# Design review: a nanobody against a Litorivivens PilZ domain protein

The starting design was a 125-residue nanobody (VHH), modelled with its CDR2 and CDR3 loops against the strands and adjoining loops of a PilZ domain-containing protein from Litorivivens. Every structure and binding outcome described here was computed rather than measured.

Target sequence, possibly one domain of the protein: MVDSPDGAQRRRHFRLPYPTSDQPVLEAGDVQHRVIEIAEGGIRVILKPSTQLQLDEEISGVIQFRGEHAENVSGHVLRIDIQHVVVQLDKGISQQRVMQEQAYLRKKYPNFLRNPRT

Starting design: QVQLQESGGGTVQPGGSLKLSCSAAPEIASSLVAMGWFRQAPGQEREFVAGIFLAIGRTYYADSVKGRFTISRDNAMNAVYLQMNSVKAEDTAVYYCAATSDEFLRLRPDSFDYWGQGTQVTVSS

This is the structural model for those sequences.
């Protein structure tokens, strides 16, 4: 039987949320943004009141993952809500990195990815 | 029910111009983040041509069409357009309108949730 299109799309568009205790940091110039969700093509970060971000603003920097793993990213601000910013990435996070982060979170927080804290 | 409706395909001479249109059904339009065009020539994989992020108007183009094609939007009509100028023989393909609600999209077919049925563009003298 052929799988449904929804199943295939979810696998191709995987988004990985982070628990509050283990969020990576995007370093963009002198500003640091806590990253609460990643995917190959985008990230969600916490918007600090002291940092002004505008729609369509270009943003680039380095995401520091656990250990010595870092990835250079660049993109633009796609959407701003009250506490979060969605950044669509032109130079994104490798699929290998996303899968390695998933494996790490599954081991360290075995219930989080089934029932993520909201 | 048709969720994306394309029009404007046809035959055009090399160096000529053609405009493609695509409208999104109202029931999906408010959820869309981006719309764009892909194309598929015989024996080739479907490839990205041009895209636009609907809220902010940011556009992207495949290198092969930069400077020749322009994507635009009309949010009141839930529509996007592809103005094809200075067309070449290699632009001959079926052009597909595509749309997505995925904010983390990549400019690849697997990031797009909705597809038109395709419209043939043929560049010949």
């Amino acid at each position: 039987m052929v799988d449904s299109p929804d199943g295939a799309q979810r696998r191709r568009h995987f988004r990985l949320p982070y628990p509050t205790s283990d969020q990576p940091v995007l370093e963009a110039g002198d500003v640091q943004h806590r990253v609460i969700e990643i995917a190959e093509g985008g990230i969600r970060v916490i918007l600090k009141p002291s940092t002004q971000l505008q729609l369509d603003e270009e943003i680039s920097g380095v995401i520091q993952f656990r250990g010595e793993h870092a990835e250079n990213v660049s993109g633009h601000v796609l959407r701003i809500d009250i506490q979060h910013v969605v950044v669509q990435l032109d130079k994104g996070i490798s699929q290998q990195r996303v899968m390695q982060e998933q494996a790490y979170l599954r081991k360290k927080y075995p219930n989080f990815l089934r029932n993520p804290r909201t | 029910q048709v969720q994306l409706q394309e029009s404007g395909g046809g035959t055009v001479q090399p160096g000529g111009s053609l405009k493609l249109s695509c409208s999104a059904a109202p029931e999906i339009a408010s959820s869309l983040v981006a719309m764009g065009w892909f194309r598929q020539a015989p024996g080739q994989e479907r490839e990205f041509v041009a895209g636009i992020f609907l809220a902010i108007g940011r556009t992207y183009y495949a290198d092969s069409v930069k400077g020749r094609f322009t994507i635009s939007r009309d949010n009141a009509m839930n529509a996007v357009y592809l103005q094809m100028n200075s067309v070449k023989a290699e632009d001959t393909a079926v052009y597909y309108c595509a749309a997505t609600s995925d904010e983390f999209l990549r400019l690849r077919p697997d990031s797009f949730d909705y597809w038109g049925q395709g419209t043939q563009v043929t560049v010949s003298s």

Numbering is sequential along each chain and follows no antibody scheme.

In CDR2, F53 lay against target H76, L78 and Q88, R58 paired with target D56 and E58, and Y60 hydrogen-bonded to target H76 and D90. In CDR3, D102, E103 and R108 formed salt bridges with target R15, R79 and E40, respectively, while F104 and R106 sat around the target's E37–I43 segment.

## S30G

Taken on its own, S30G appeared roughly neutral for predicted binding. Neither serine nor glycine at this CDR1 position held a steady contact with the target, which probably explains the tolerance. A salt bridge appeared elsewhere, between binder D113 and target R12, without evident benefit. The starting design remained the running best.

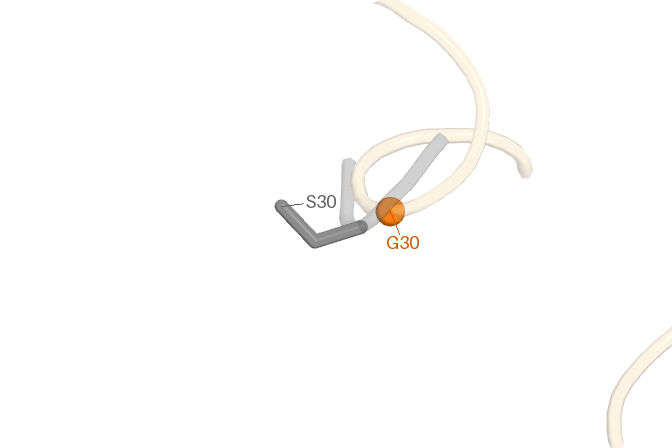
S30G, with the old side chain gray and the new residue orange; target residues, blue in close-ups, are too distant to be drawn here. Only one of the repeated predictions is pictured each time, with dashes for its possible hydrogen bonds; the text goes by what most predictions agree on, which may be fewer bonds.

## F104I

The F104I variant was predicted to bind far less tightly than the running best. In CDR3, F104 had rested against target R15, E37, A39, G42, I43 and V86, and with isoleucine the nanobody could not be placed reliably. Isoleucine is hydrophobic too, so the loss suggests that this site needed the reach and flat face of the phenyl ring.

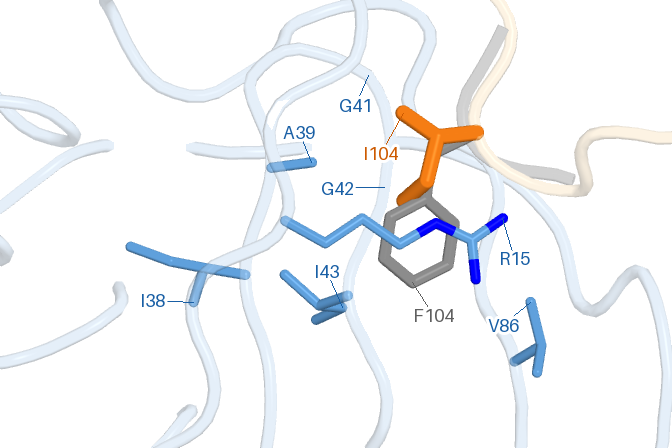
F104I laid onto the earlier design's pose, with target R15, A39, G42, I43 and V86 among its neighbors.

## F104W

F104W, applied to the starting design, yielded a far looser binder in the predictions. No dependable pose emerged to replace the phenylalanine's packing. Aromatic character alone was evidently insufficient, and the larger indole may not have fitted between target R15 and V86.

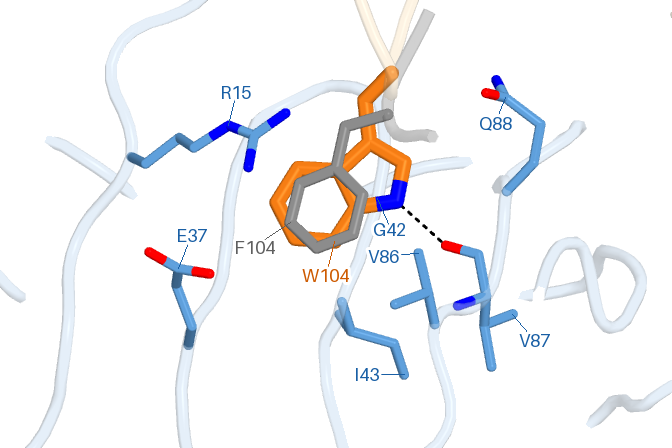
F104W among target residues including R15, E37, G42, I43 and V86.

## R106L

Once R106L was introduced, the modelled interaction weakened. Leucine preserved this CDR3 position's packing against target E40 and G41, but its side chain could not replace arginine's hydrogen bond to the backbone of target L89. Losing that bond, along with a positive charge near E40, plausibly outweighed a new salt bridge between binder E103 and target R44.

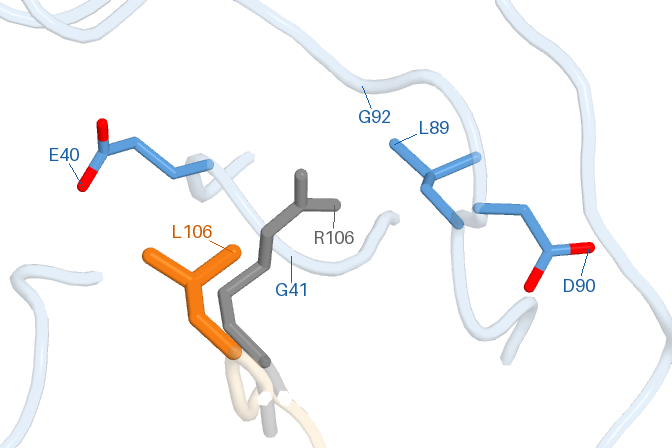
R106L beside target E40, G41, L89, D90 and G92.

## F104Q

With F104Q swapped in, the nanobody ended up a far weaker predicted binder. Where phenylalanine had covered target A39, I43 and V86, glutamine gave no trustworthy placement. A flexible, polar amide probably suited that nonpolar patch poorly. Together with the isoleucine and tryptophan results, this pointed to a need for both the shape and the hydrophobicity of phenylalanine.

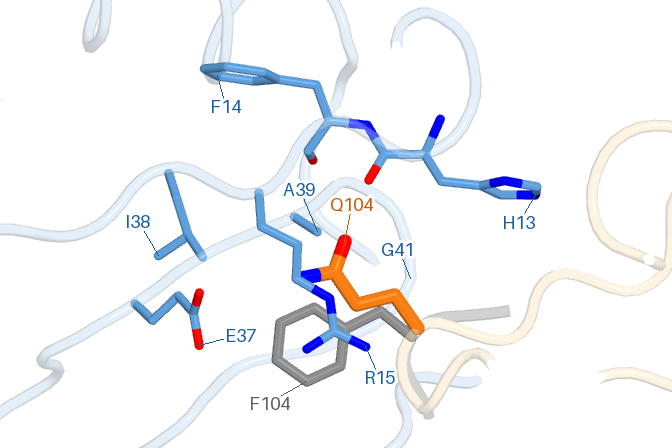
F104Q overlaid on the earlier design's pose, near target residues including H13, R15, E37 and A39.

## D102T

By itself, D102T appeared to strongly disfavor computed binding. The CDR3 aspartate had leaned on target H13 and formed a salt bridge with R15, whereas the threonine variant had no reliable pose. Removing the negative charge opposite this arginine-rich target loop was a likely cause, though threonine's branching may also have disturbed CDR3.

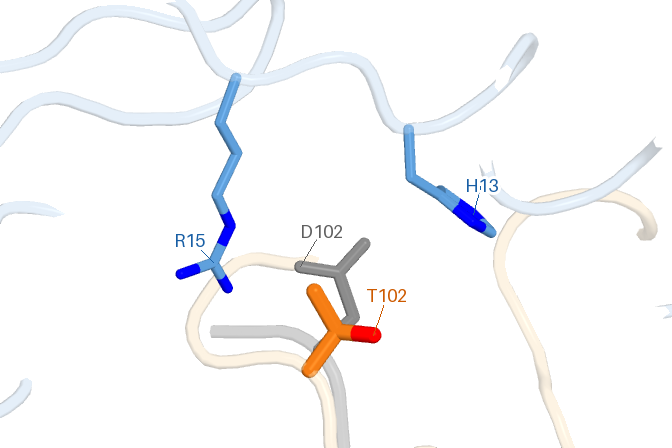
D102T laid onto the earlier design's pose, with target H13 and R15.

## A55S

The complex with the A55S variant was predicted to be tighter than that of the running best. Alanine at this CDR2 position had made no steady contact, and serine only grazed target L78. Elsewhere, binder D102 gained a hydrogen bond to target H13, and the backbone of binder F112 gained one to target R12. The local contact explained little, so the benefit may have come from a shift in how the loops sat. A55S was carried forward.

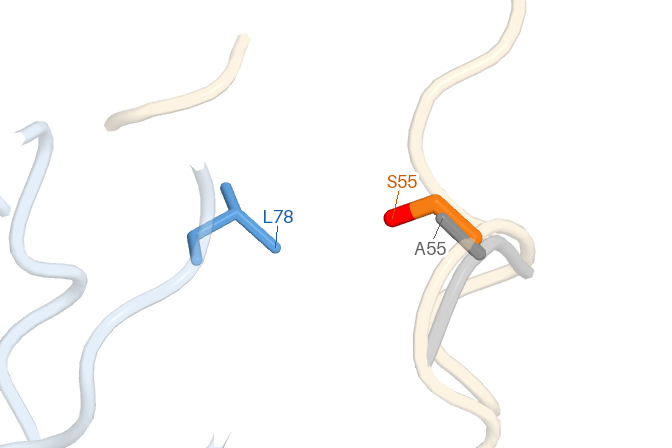
A55S next to target L78.

## Y60N

Y60N, applied to the A55S design, yielded a tighter predicted binder. The CDR2 tyrosine had packed against and hydrogen-bonded to target H76 and D90, while asparagine scarcely reached D90. Binder R106 gained a salt bridge with target E40 but lost its hydrogen bonds to the backbone of target L89 and D90. Binder D102 also lost its bond to target H13.

These contacts did not readily explain the gain, although a smaller residue may have let the nanobody settle more comfortably. A55S+Y60N became the running best.

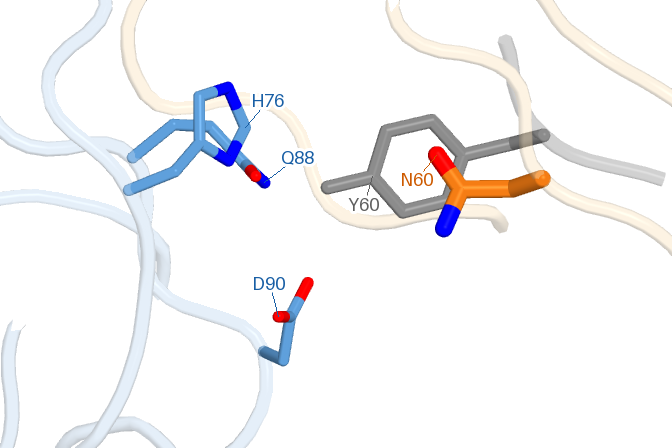
Y60N with target H76, Q88 and D90.

## L105R

After L105R was introduced, the computed interaction weakened sharply. In CDR3, L105 had hydrogen-bonded to target Q88 through its backbone, and the arginine variant found no convincing pose. Arginine could in principle make the same bond, so the side chain was the likelier problem, through lost hydrophobic bulk or added positive charge near target R12.

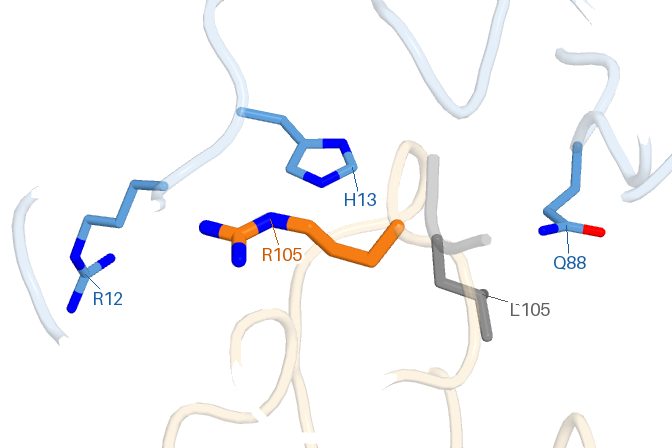
L105R near target R12, H13 and Q88.

## N60H

Swapping in N60H left the nanobody a weaker predicted binder. Histidine, like asparagine, only brushed target D90, and binder D102 gained packing against target H13. Neither observation accounted for the decline. Since asparagine outperformed both tyrosine and histidine, a ring may have been unwelcome at this CDR2 position, and N60 stayed.

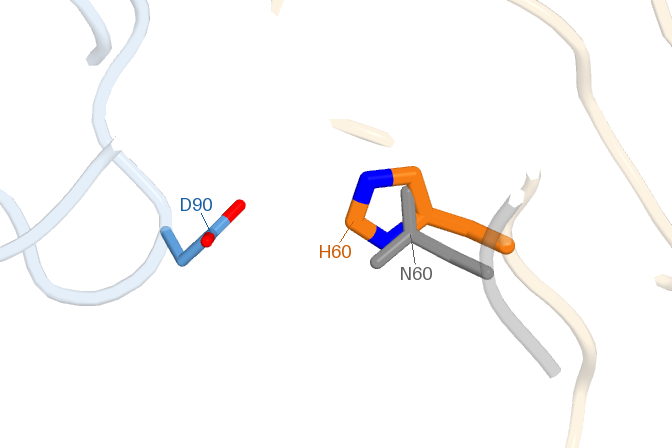
N60H beside target D90.

## F112L

Taken alone, F112L appeared to disfavor modelled binding by a wide margin. Neither residue at this CDR3 position had a steady target contact in this comparison. However, binder R106 lost its packing and salt bridge with target E40, while binder L105 gained packing on target H13 and binder D113 paired with target R12. The phenylalanine may have supported the shape of CDR3 from within the nanobody.

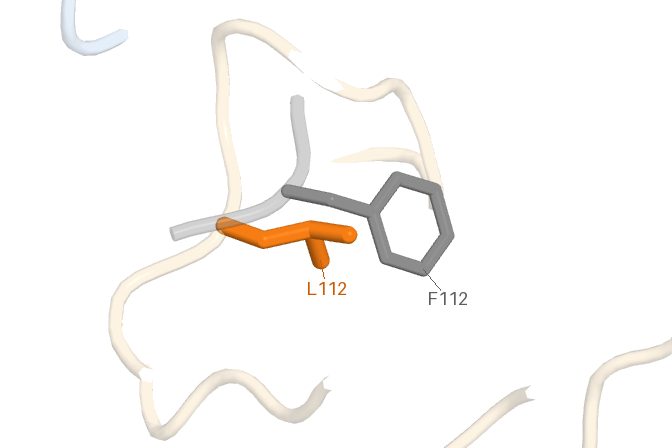
F112L, with no target residue near enough to be drawn.

## L105S

The L105S variant was computed to bind much less tightly than the running best. Serine kept the backbone hydrogen bond to target Q88, and binder D113 gained a salt bridge with target R12, so the contacts did not explain the drop. With both a long charged residue and a small polar one faring badly, leucine's hydrophobic side chain may have been helping to organize CDR3.

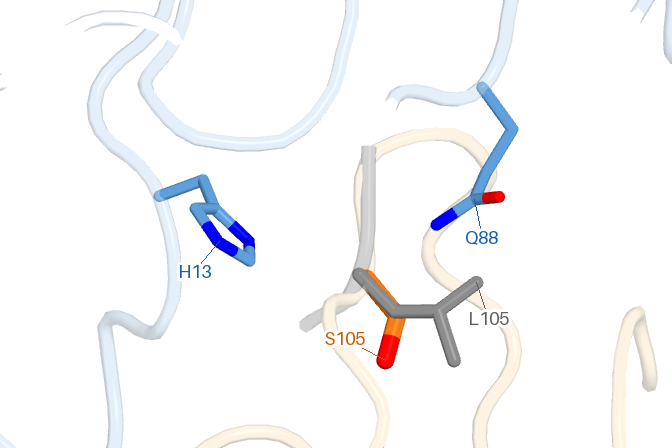
L105S with target H13 and Q88.

## R58G

R58G, applied to the running best, yielded a far looser predicted binder. This CDR2 arginine had formed salt bridges with target D56 and E58, hydrogen-bonded to the D56 backbone, and lain against D56 and H76. With glycine, the nanobody's placement became uncertain. The swap probably removed an anchor on this acidic patch and may also have made the loop more flexible.

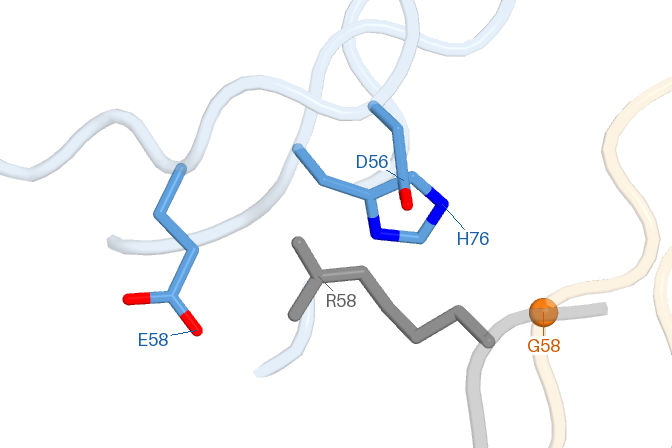
R58G opposite target D56, E58 and H76.

## D110F

Once D110F was in place, the predicted interaction weakened greatly. Aspartate and phenylalanine at this CDR3 position each made only glancing contact with target H13, and binder D102 gained packing on the same histidine. The contacts left the result unexplained, though an acidic side chain may have suited the target's basic N-terminal stretch better than a bulky nonpolar one.

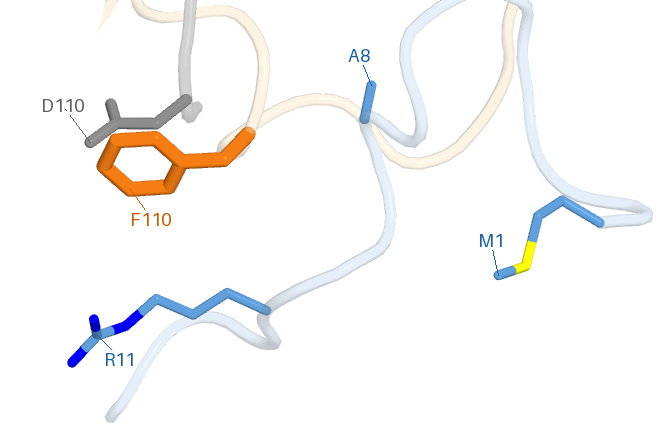
D110F near target M1, A8 and R11.

## S111A

With S111A swapped in, the design ended up a much weaker binder in the predictions. The CDR3 serine had no steady target contact in the running best, and alanine merely skimmed target H13. Binder R106 meanwhile lost its packing and salt bridge with target E40. The serine hydroxyl may have helped hold the loop in position. A55S+Y60N remained the running best.

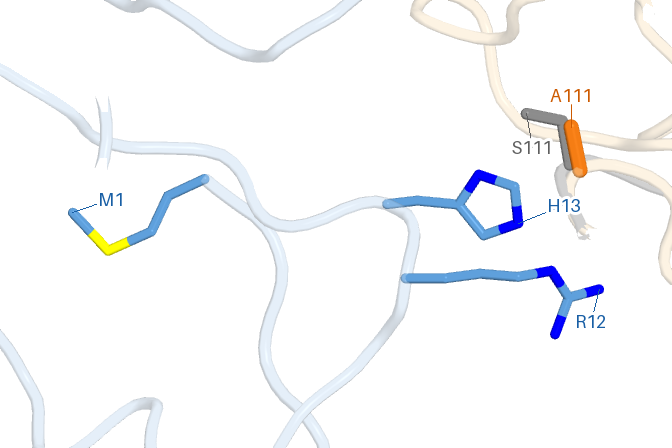
S111A with target M1, R12 and H13.

## S111Y

On its own, S111Y appeared to favor predicted binding. Where serine had lacked a lasting contact, tyrosine packed against target H13 and hydrogen-bonded to target E40. Unlike alanine, it retained a hydroxyl, and its ring plausibly supplied both a packing surface and the reach to bring that hydroxyl to the glutamate. S111Y was carried forward.

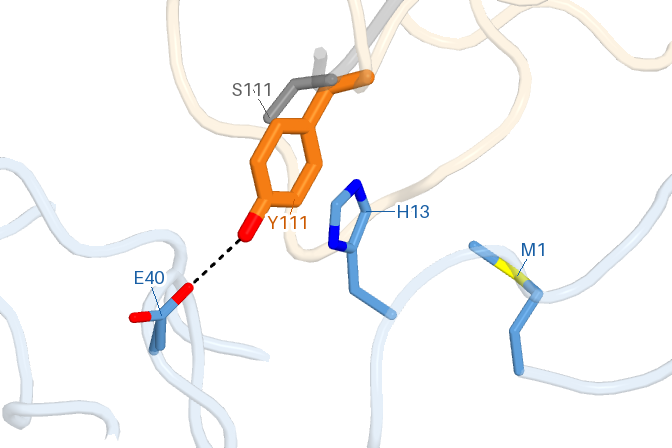
S111Y with target M1, H13 and E40.

## A55S+Y60N+S111Y

The best design overall combined A55S+Y60N+S111Y. It was predicted to bind far better than the start, and its interface was modelled with confidence.

Final design: QVQLQESGGGTVQPGGSLKLSCSAAPEIASSLVAMGWFRQAPGQEREFVAGIFLSIGRTNYADSVKGRFTISRDNAMNAVYLQMNSVKAEDTAVYYCAATSDEFLRLRPDYFDYWGQGTQVTVSS

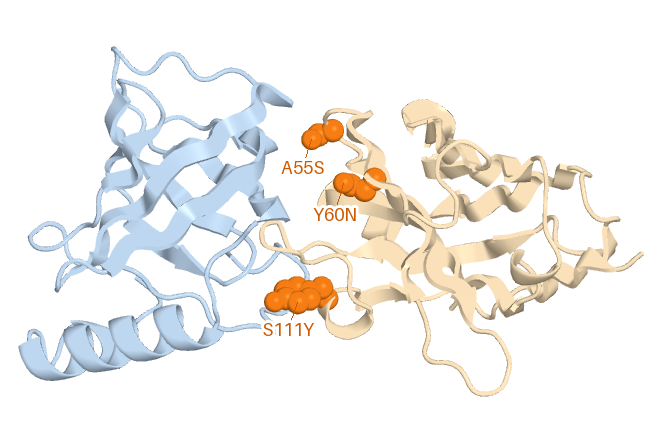
The whole final complex, with the target pale blue, the binder pale orange and the side chains changed by A55S+Y60N+S111Y as orange spheres.

## What this target wants from a binder

The predictions favored phenylalanine at binder position 104, against the target patch around A39, I43 and V86, with complementary charges around it. These included acidic D102 facing target R15, basic R58 facing target D56 and E58, and R106 lying along target E40 and G41 while bonding to nearby backbone. The final interface also retained F53 on target H76, L78 and Q88, E103 paired with target R79, and R108 paired with target E40, although no swap tested these positions.

The predicted gains came from serine at binder position 55, asparagine at 60, and a tyrosine at 111 that reached both target H13 and E40.

The predictions disfavored branched, larger or polar replacements for binder F104, removal of the charges at 58, 102 or 106, and the rings tried at 60. They also argued against treating lightly contacting CDR3 side chains as free to change: polar residues at 105, phenylalanine at 110, alanine at 111 and leucine at 112 all carried large predicted costs, possibly by disturbing the loop that presents F104.